# Fitting a minibinder to a STAS domain

The binder covers a largely helical surface on a STAS domain-containing protein from Holophagaceae. Leucines, valines and phenylalanines make much of this patch hydrophobic, with charged side chains alongside. The binder, a 79-residue minibinder, meets it with two helices.

Target sequence: MNLTSRNEDRTATIGLDGRFTFEAHAAFKASTRNALETPGLERIVLDMEKVTYLDASSLGMILLLREAAEARQVSVELRRPSAPVMNLLEVVRFERLFKITS

Starting binder: SSEELKQIEFLMKELENQASELIKMRENGDDDDDLSEYFERYFEYLYRAIAPIANANPDDPRFRKLKKKAIKIYKKINQ

Predicted structure:
Amino acid sequence: MNLTSRNEDRTATIGLDGRFTFEAHAAFKASTRNALETPGLERIVLDMEKVTYLDASSLGMILLLREAAEARQVSVELRRPSAPVMNLLEVVRFERLFKITS
Amino acid sequence: SSEELKQIEFLMKELENQASELIKMRENGDDDDDLSEYFERYFEYLYRAIAPIANANPDDPRFRKLKKKAIKIYKKINQ
Repeated sequence: MNLTSRNEDRTATIGLDGRFTFEAHAAFKASTRNALETPGLERIVLDMEKVTYLDASSLGMILLLREAAEARQVSVELRRPSAPVMNLLEVVRFERLFKITS
Repeated sequence: SSEELKQIEFLMKELENQASELIKMRENGDDDDDLSEYFERYFEYLYRAIAPIANANPDDPRFRKLKKKAIKIYKKINQ
């Protein structure tokens, strides 16, 4: 999986491209930690437009990110999941925990 | 609540998959600290999802069985 990062207007947008599995954990952890260390950050957006697959490890990574972000008063949003990914997010009821936008 | 049972069964399958990955990493001598944190977070999420549904459906043993199974997996990982 490839990651991109862009900070603008107190929002860090992390673009995820490919299969989001445990293999991605080091890059994901580094990108999200760097975002959370940004002074005045209000929001992290996970842009999932190019995500093809999630597993329990990636769901755990997203849940852990939410916890770390809440401790710093930063919201976490999920953006542009594909139809198959959105179906998975609904099965695990992530819409109860995250703002999910198209 | 048939839909709720299906959702919890899926979450349990994902917990089992994550537990299997964690066991494999430990057997290989790999650094499992990050995967252990993801497992703990996912287990907490799953347990919080099951408990209120089980309490709302006391006569349905399937939710109680799923809760017991989740705890058993957790204990196996943390033994």

All structures and outcomes here come from making and comparing computer predictions, not from measurement. Each step applies substitutions to the working design, the best binder so far, and is judged against it. Target residues are identified as such, and all others belong to the binder.

## Step 1: p.Leu35Glu

Q: Leu35, on helix 2, rests against target Phe22. What is the predicted verdict on p.Leu35Glu: tighter, looser, or the same binding?

A: Much tighter, and this becomes the working design. Glu35 still meets target Phe22, while Phe39 gains contact with target Ser57 and Ile53 with target Arg93. The helix may sit better overall, but the local contact does not explain so large a gain.

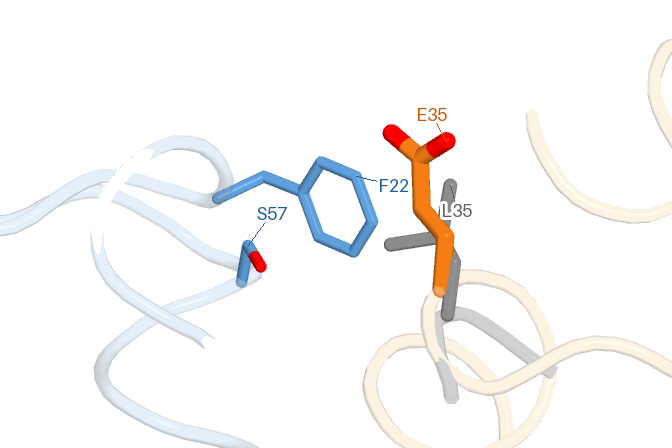
The p.Leu35Glu site beside target Phe22 and Ser57, with the old side chain gray, the new one orange and target residues blue. In every panel, a dashed line is a polar contact in that particular model; the description keeps to bonds found in a majority of the models.

## Step 2: p.Arg41Ala and p.Pro52Glu

Q: On helix 2, Arg41 lies against target Leu63 and Leu64, while Pro52 has no stable partner. Is predicted binding lower or higher after p.Arg41Ala and p.Pro52Glu?

A: Higher, and both are carried forward. Ala41 keeps contact with target Leu64, and Glu52 forms salt bridges with target Arg93 and Arg96. A small nonpolar residue beside leucines and an acid beside arginines are both plausible benefits, but their effects cannot be separated.

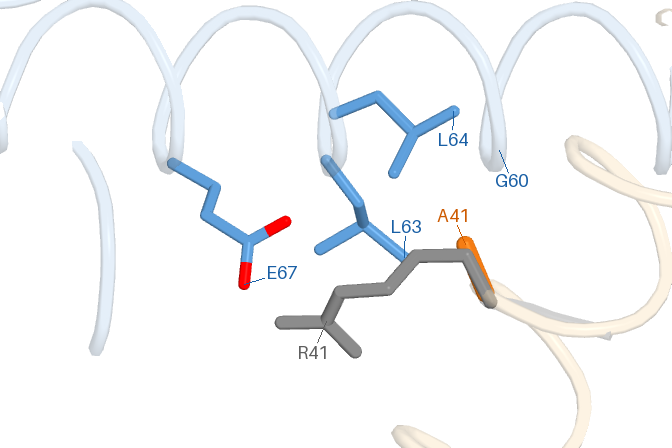
The p.Arg41Ala site with target Gly60, Leu63, Leu64 and Glu67.

## Step 3: p.Ala41Gly and p.Glu52Asp

Q: Ala41 touches target Leu64, and Glu52 pairs with target Arg93 and Arg96. With p.Ala41Gly and p.Glu52Asp, is modelled binding tightened or loosened?

A: Loosened, by the look of it, so neither is kept. Gly41 only grazes target Leu63, and Asp52 makes no lasting contact. Both side chains lose reach, and glycine may also destabilize the helix.

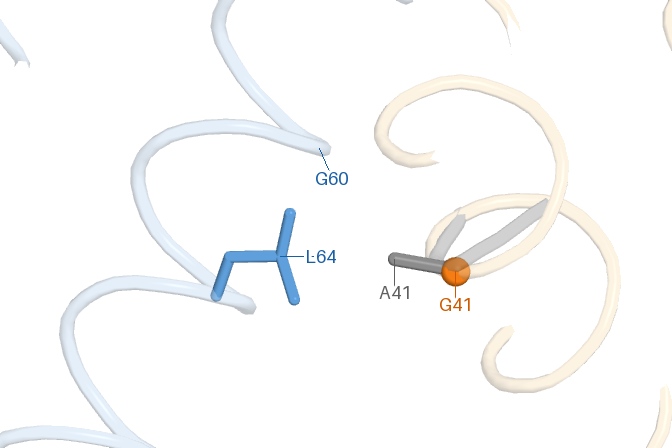
The p.Ala41Gly site with target Gly60 and Leu64.

## Step 4: p.Tyr45Glu

Q: Tyr45, on helix 2, nestles among target Leu63, Val92, Phe94 and Leu97 and hydrogen-bonds to the backbone of target Val92 and Arg93. What happens to predicted binding if we go with p.Tyr45Glu?

A: It gets much weaker, and Tyr45 stays. Glu45 touches only target Leu63 and Leu97, without the backbone bonds. Gln7 also loses its hydrogen bond to target Arg93. Placing a charge where an aromatic ring fills a hydrophobic site is probably costly.

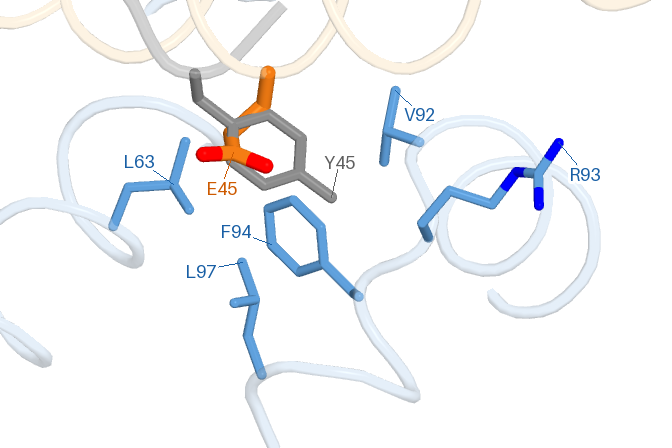
The p.Tyr45Glu site with target Leu63, Val92, Arg93, Phe94 and Leu97.

## Step 5: p.Glu37Gln

Q: Glu37, on helix 2, leans on target Leu64. Does p.Glu37Gln cost us anything in predicted binding?

A: No real cost; binding holds, though the working design keeps Glu37. Gln37 only brushes target Leu64, suggesting that neither the negative charge nor close packing is essential here.

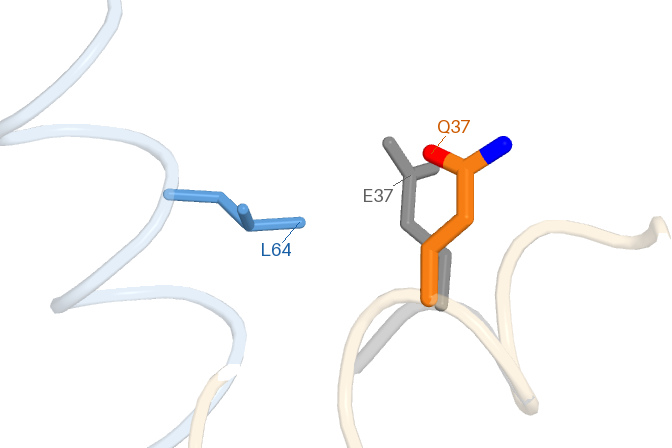
The p.Glu37Gln site with target Leu64.

## Step 6: p.Glu37Val and p.Glu52Tyr

Q: Glu37 contacts target Leu64, while Glu52 bridges to target Arg93 and Arg96. Would a variant with p.Glu37Val and p.Glu52Tyr be preferred over the working design?

A: No, the working design is predicted to bind far better. Val37 scarcely reaches target Leu64, and Tyr52 skims target Arg93 without salt bridges. Valine's poor fit to helices and a bulky ring in place of an acid could each contribute.

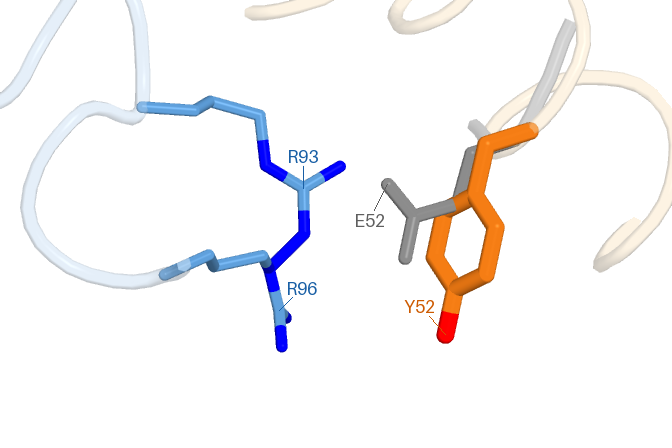
The p.Glu52Tyr site with target Arg93 and Arg96.

## Step 7: p.Phe39Trp and p.Tyr45Leu

Q: Phe39, on helix 2, covers target Ala56 and Ser57, while Tyr45 fills its hydrophobic site and bonds to the target backbone. Give a verdict on p.Phe39Trp with p.Tyr45Leu: tighter, looser, or the same predicted binding?

A: Much looser, and both are dropped. Trp39 keeps the same partners. Leu45 still meets target Leu63, Val92 and Phe94, but loses target Leu97 and the hydrogen bonds. Hydrophobicity alone may be insufficient at position 45, although the larger Trp39 could share the blame.

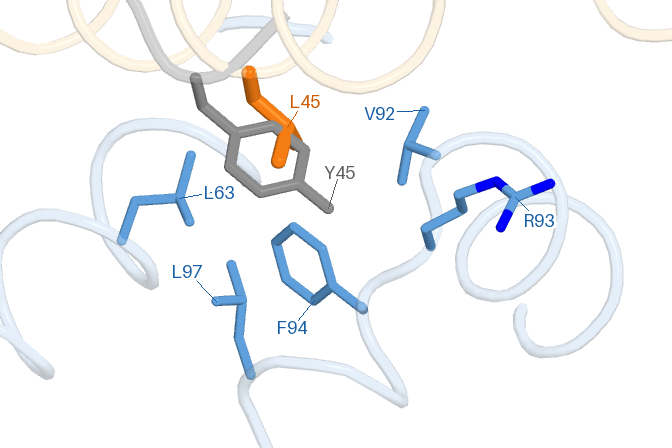
The p.Tyr45Leu site with target Leu63, Val92, Arg93, Phe94 and Leu97.

## Step 8: p.Phe10Ala and p.Glu35Ala

Q: Phe10, on helix 1, sits against target Val91, and Glu35 against target Phe22. Is computed binding lower or higher after p.Phe10Ala and p.Glu35Ala?

A: Far lower, so the working design stands. Ala35 still meets target Phe22, but Ala10 hardly reaches target Val91. Target Arg93 loses its salt bridge with Glu52 and its contact with Ile53. Removing the ring is a likely cause, though this pair does not isolate it.

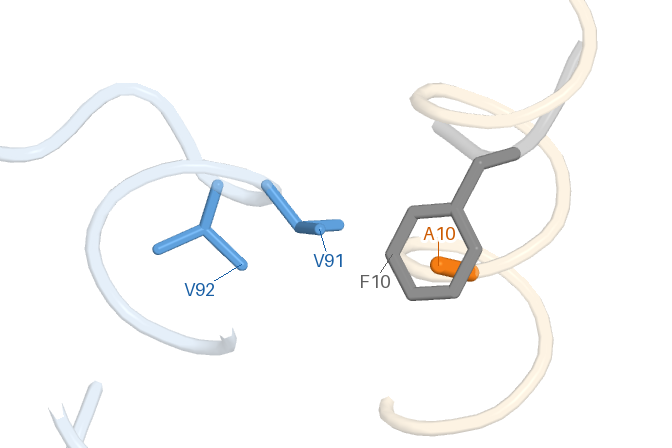
The p.Phe10Ala site with target Val91 and Val92.

## Step 9: p.Leu11Tyr and p.Ile53Glu

Q: Leu11, on helix 1, touches target Val92, and Ile53, on helix 2, touches target Arg93. With p.Leu11Tyr and p.Ile53Glu, is predicted binding tightened or loosened?

A: Seemingly neither, and the pair is not kept. Tyr11 lightly brushes target Val91, Val92 and Arg93. Glu53 gains a salt bridge to target Arg93 as Glu52 loses its own, so the changes may roughly cancel.

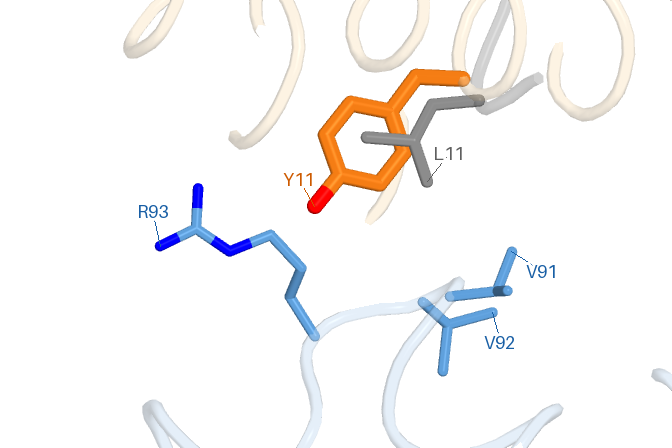
The p.Leu11Tyr site with target Val91, Val92 and Arg93.

## Step 10: p.Leu11His and p.Ala41Gly

Q: Leu11 and Ala41 make nonpolar contacts with target Val92 and Leu64, respectively. What happens to modelled binding with p.Leu11His and p.Ala41Gly?

A: It weakens sharply, and both are discarded. The binder shifts, with His11 lying against target Leu88, Val91 and Val92 and hydrogen-bonding to the backbone of target Leu88. Gln7 lets go of target Arg93, and Gly41 only grazes target Leu63. The shift or glycine's flexibility may outweigh the new contacts.

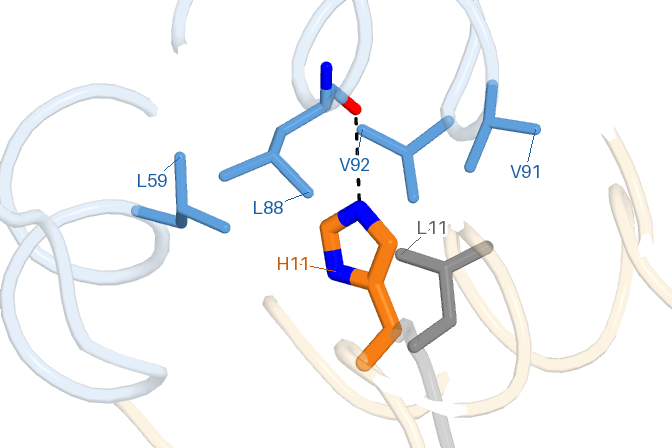
The p.Leu11His site with target Leu59, Leu88, Val91 and Val92, the old binder overlaid on the new pose.

## Step 11: p.Phe10Ala

Q: Phe10 rests on target Val91. Does p.Phe10Ala alone cost us anything in predicted binding?

A: Yes, a great deal, so Phe10 stays. Ala10 has no stable contact, Gln7 separates from target Arg93, and Glu14 comes close to the like-charged target Asp55. This isolates position 10, whose ring probably helps seat helix 1.

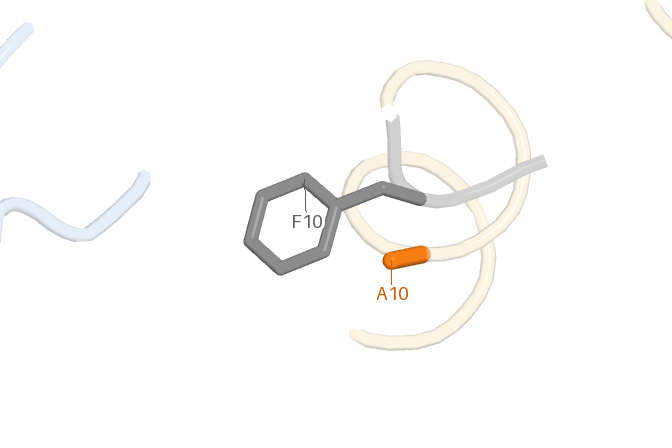
The p.Phe10Ala site, the old binder overlaid on the new pose, with no target residue near enough to draw.

## Step 12: p.Phe10Lys and p.Glu37Arg

Q: Phe10 meets target Val91, and Glu37 meets target Leu64. Would a variant with p.Phe10Lys and p.Glu37Arg be preferred for engaging the target?

A: No, the working design is expected to bind far better. Arg37 retains target Leu64, but Lys10 finds no steady partner. Target Arg93 loses Gln7 and pairs with Glu4. Losing the ring could again account for the drop, though Arg37 may add to it.

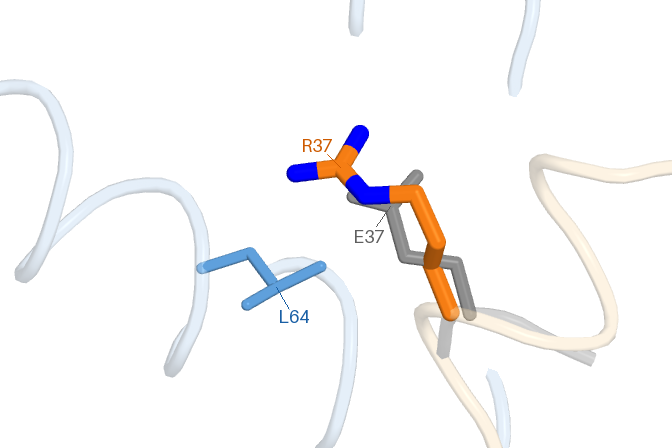
The p.Glu37Arg site with target Leu64.

## Step 13: p.Asp34Phe and p.Tyr38Gln

Q: On helix 2, Asp34 forms a salt bridge with target Lys29, and Tyr38 spans target Phe22, His25, Gly60, Met61 and Leu64. What is the predicted verdict on p.Asp34Phe with p.Tyr38Gln: tighter, looser, or the same?

A: About the same, and the working design is unchanged. Phe34 lies against target His25 and Lys29, while Gln38 contacts target Phe22, Ser57, Gly60 and Met61. The new ring may compensate for the lost one, or this region may simply be tolerant.

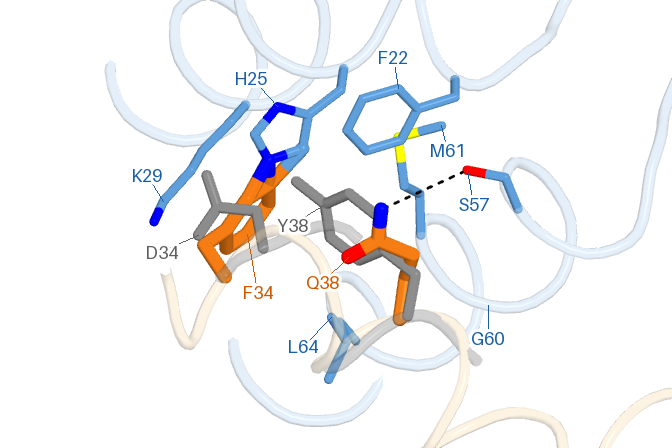
The p.Tyr38Gln and p.Asp34Phe sites with target Phe22, His25, Lys29, Ser57, Gly60, Met61 and Leu64.

## Step 14: p.Glu35Asp and p.Glu37Arg

Q: Glu35 touches target Phe22, and Glu37 touches target Leu64. Is predicted binding lower or higher after p.Glu35Asp and p.Glu37Arg?

A: Lower, so neither is adopted. Both positions keep their partners, but Arg37 brings positive charge near target Lys29. Tyr38 loses target Phe22 and Gly60, and Phe39 loses target Ala56. Repulsion and poorer packing are both plausible causes.

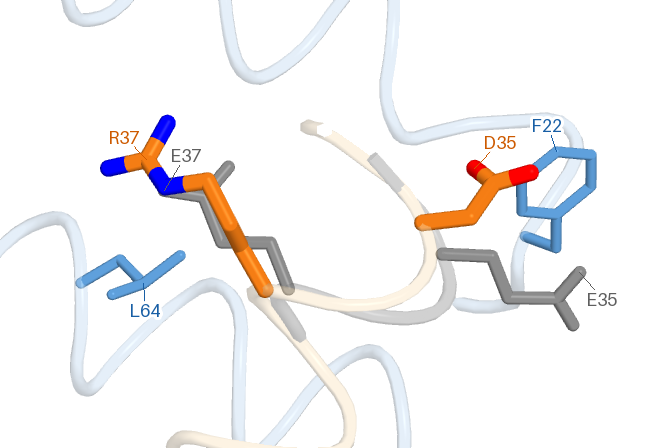
The p.Glu37Arg and p.Glu35Asp sites with target Phe22 and Leu64.

## Step 15: p.Glu35Ser and p.Glu52Asn

Q: Glu35 lies against target Phe22, and Glu52 pairs with target Arg93 and Arg96. With p.Glu35Ser and p.Glu52Asn, is computed binding tightened or loosened?

A: Apparently neither, and both glutamates stay. Ser35 keeps target Phe22, Asn52 has no lasting contact, and Glu37 gains a salt bridge with target Lys29. Either the bridges from position 52 are dispensable, or the other changes offset their loss.

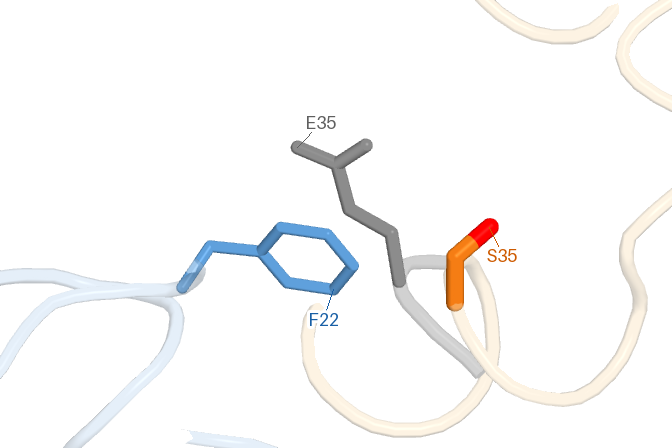
The p.Glu35Ser site with target Phe22.

## Step 16: p.Glu3Lys and p.Ile53Leu

Q: Glu3, on helix 1, has no stable partner, while Ile53 touches target Arg93. What happens to predicted binding if we go with p.Glu3Lys and p.Ile53Leu?

A: It improves, and both are kept. Lys3 forms a salt bridge with target Glu90, Leu53 retains target Arg93, and Phe10 extends to target Leu88 and Val92. Meanwhile, Tyr45 loses its packing against target Val92, and Glu52 its bridge to target Arg93. The new charge pair may help secure helix 1, but neither substitution is tested alone.

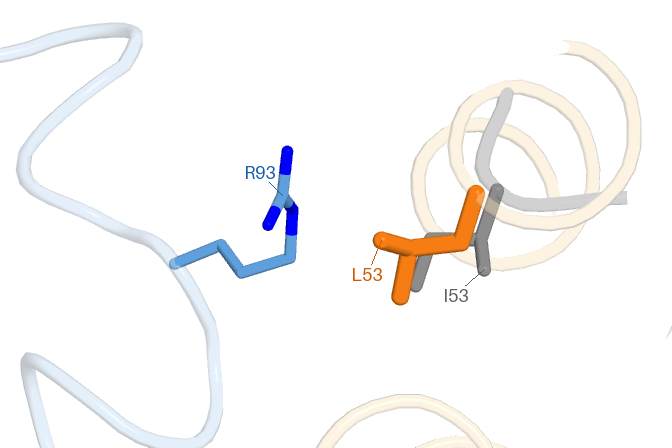
The p.Ile53Leu site with target Arg93.

## The resulting design

The best design comes from step 16 and is predicted to bind far better than the starting binder. It carries p.Glu3Lys, p.Leu35Glu, p.Arg41Ala, p.Pro52Glu and p.Ile53Leu. Its interface is modelled with confidence, though real binding is untested.

Final binder: SSKELKQIEFLMKELENQASELIKMRENGDDDDDESEYFEAYFEYLYRAIAELANANPDDPRFRKLKKKAIKIYKKINQ

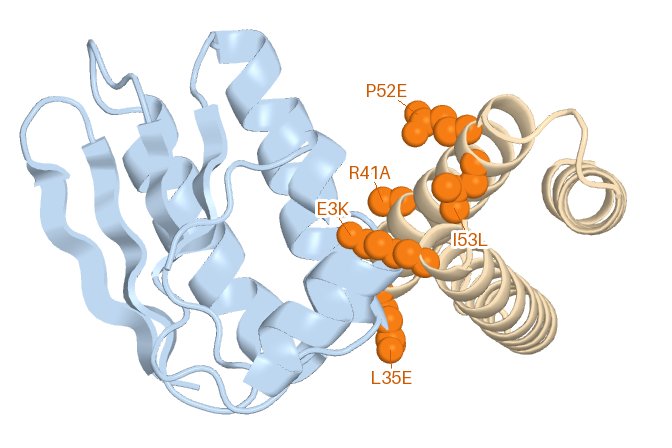
The whole final complex, with the target pale blue, the binder pale orange and side chains that differ from the start as orange spheres.

## What this target wants from a binder

The predictions favor two aromatic anchors. Phe10 covers target Leu88, Val91 and Val92. Tyr45 sits among target Leu63, Phe94 and Leu97 while hydrogen-bonding to the target backbone. Around them, the final model places Leu11 on target Val92, Gln7 in a hydrogen bond with target Arg93, and Tyr38, Phe39 and Tyr42 along the target helix running through Ala56 and Leu64.

Beside target Phe22, position 35 does much better with glutamate than leucine, although serine is tolerated in one pairing. Two helpful pairs each combine a nonpolar residue with a complementary charge: Ala41 with Glu52, which faces target Arg96, and Leu53 with Lys3, which faces target Glu90. The salt bridges from positions 34 and 52 appear negotiable, as does the Tyr38 ring when Phe34 is present.

The predictions argue most clearly against shrinking Phe10 to alanine or putting an acid in place of Tyr45. On the evidence of paired substitutions only, they also disfavor lysine at position 10, leucine at 45, glycine at 41 and arginine at 37, near target Lys29.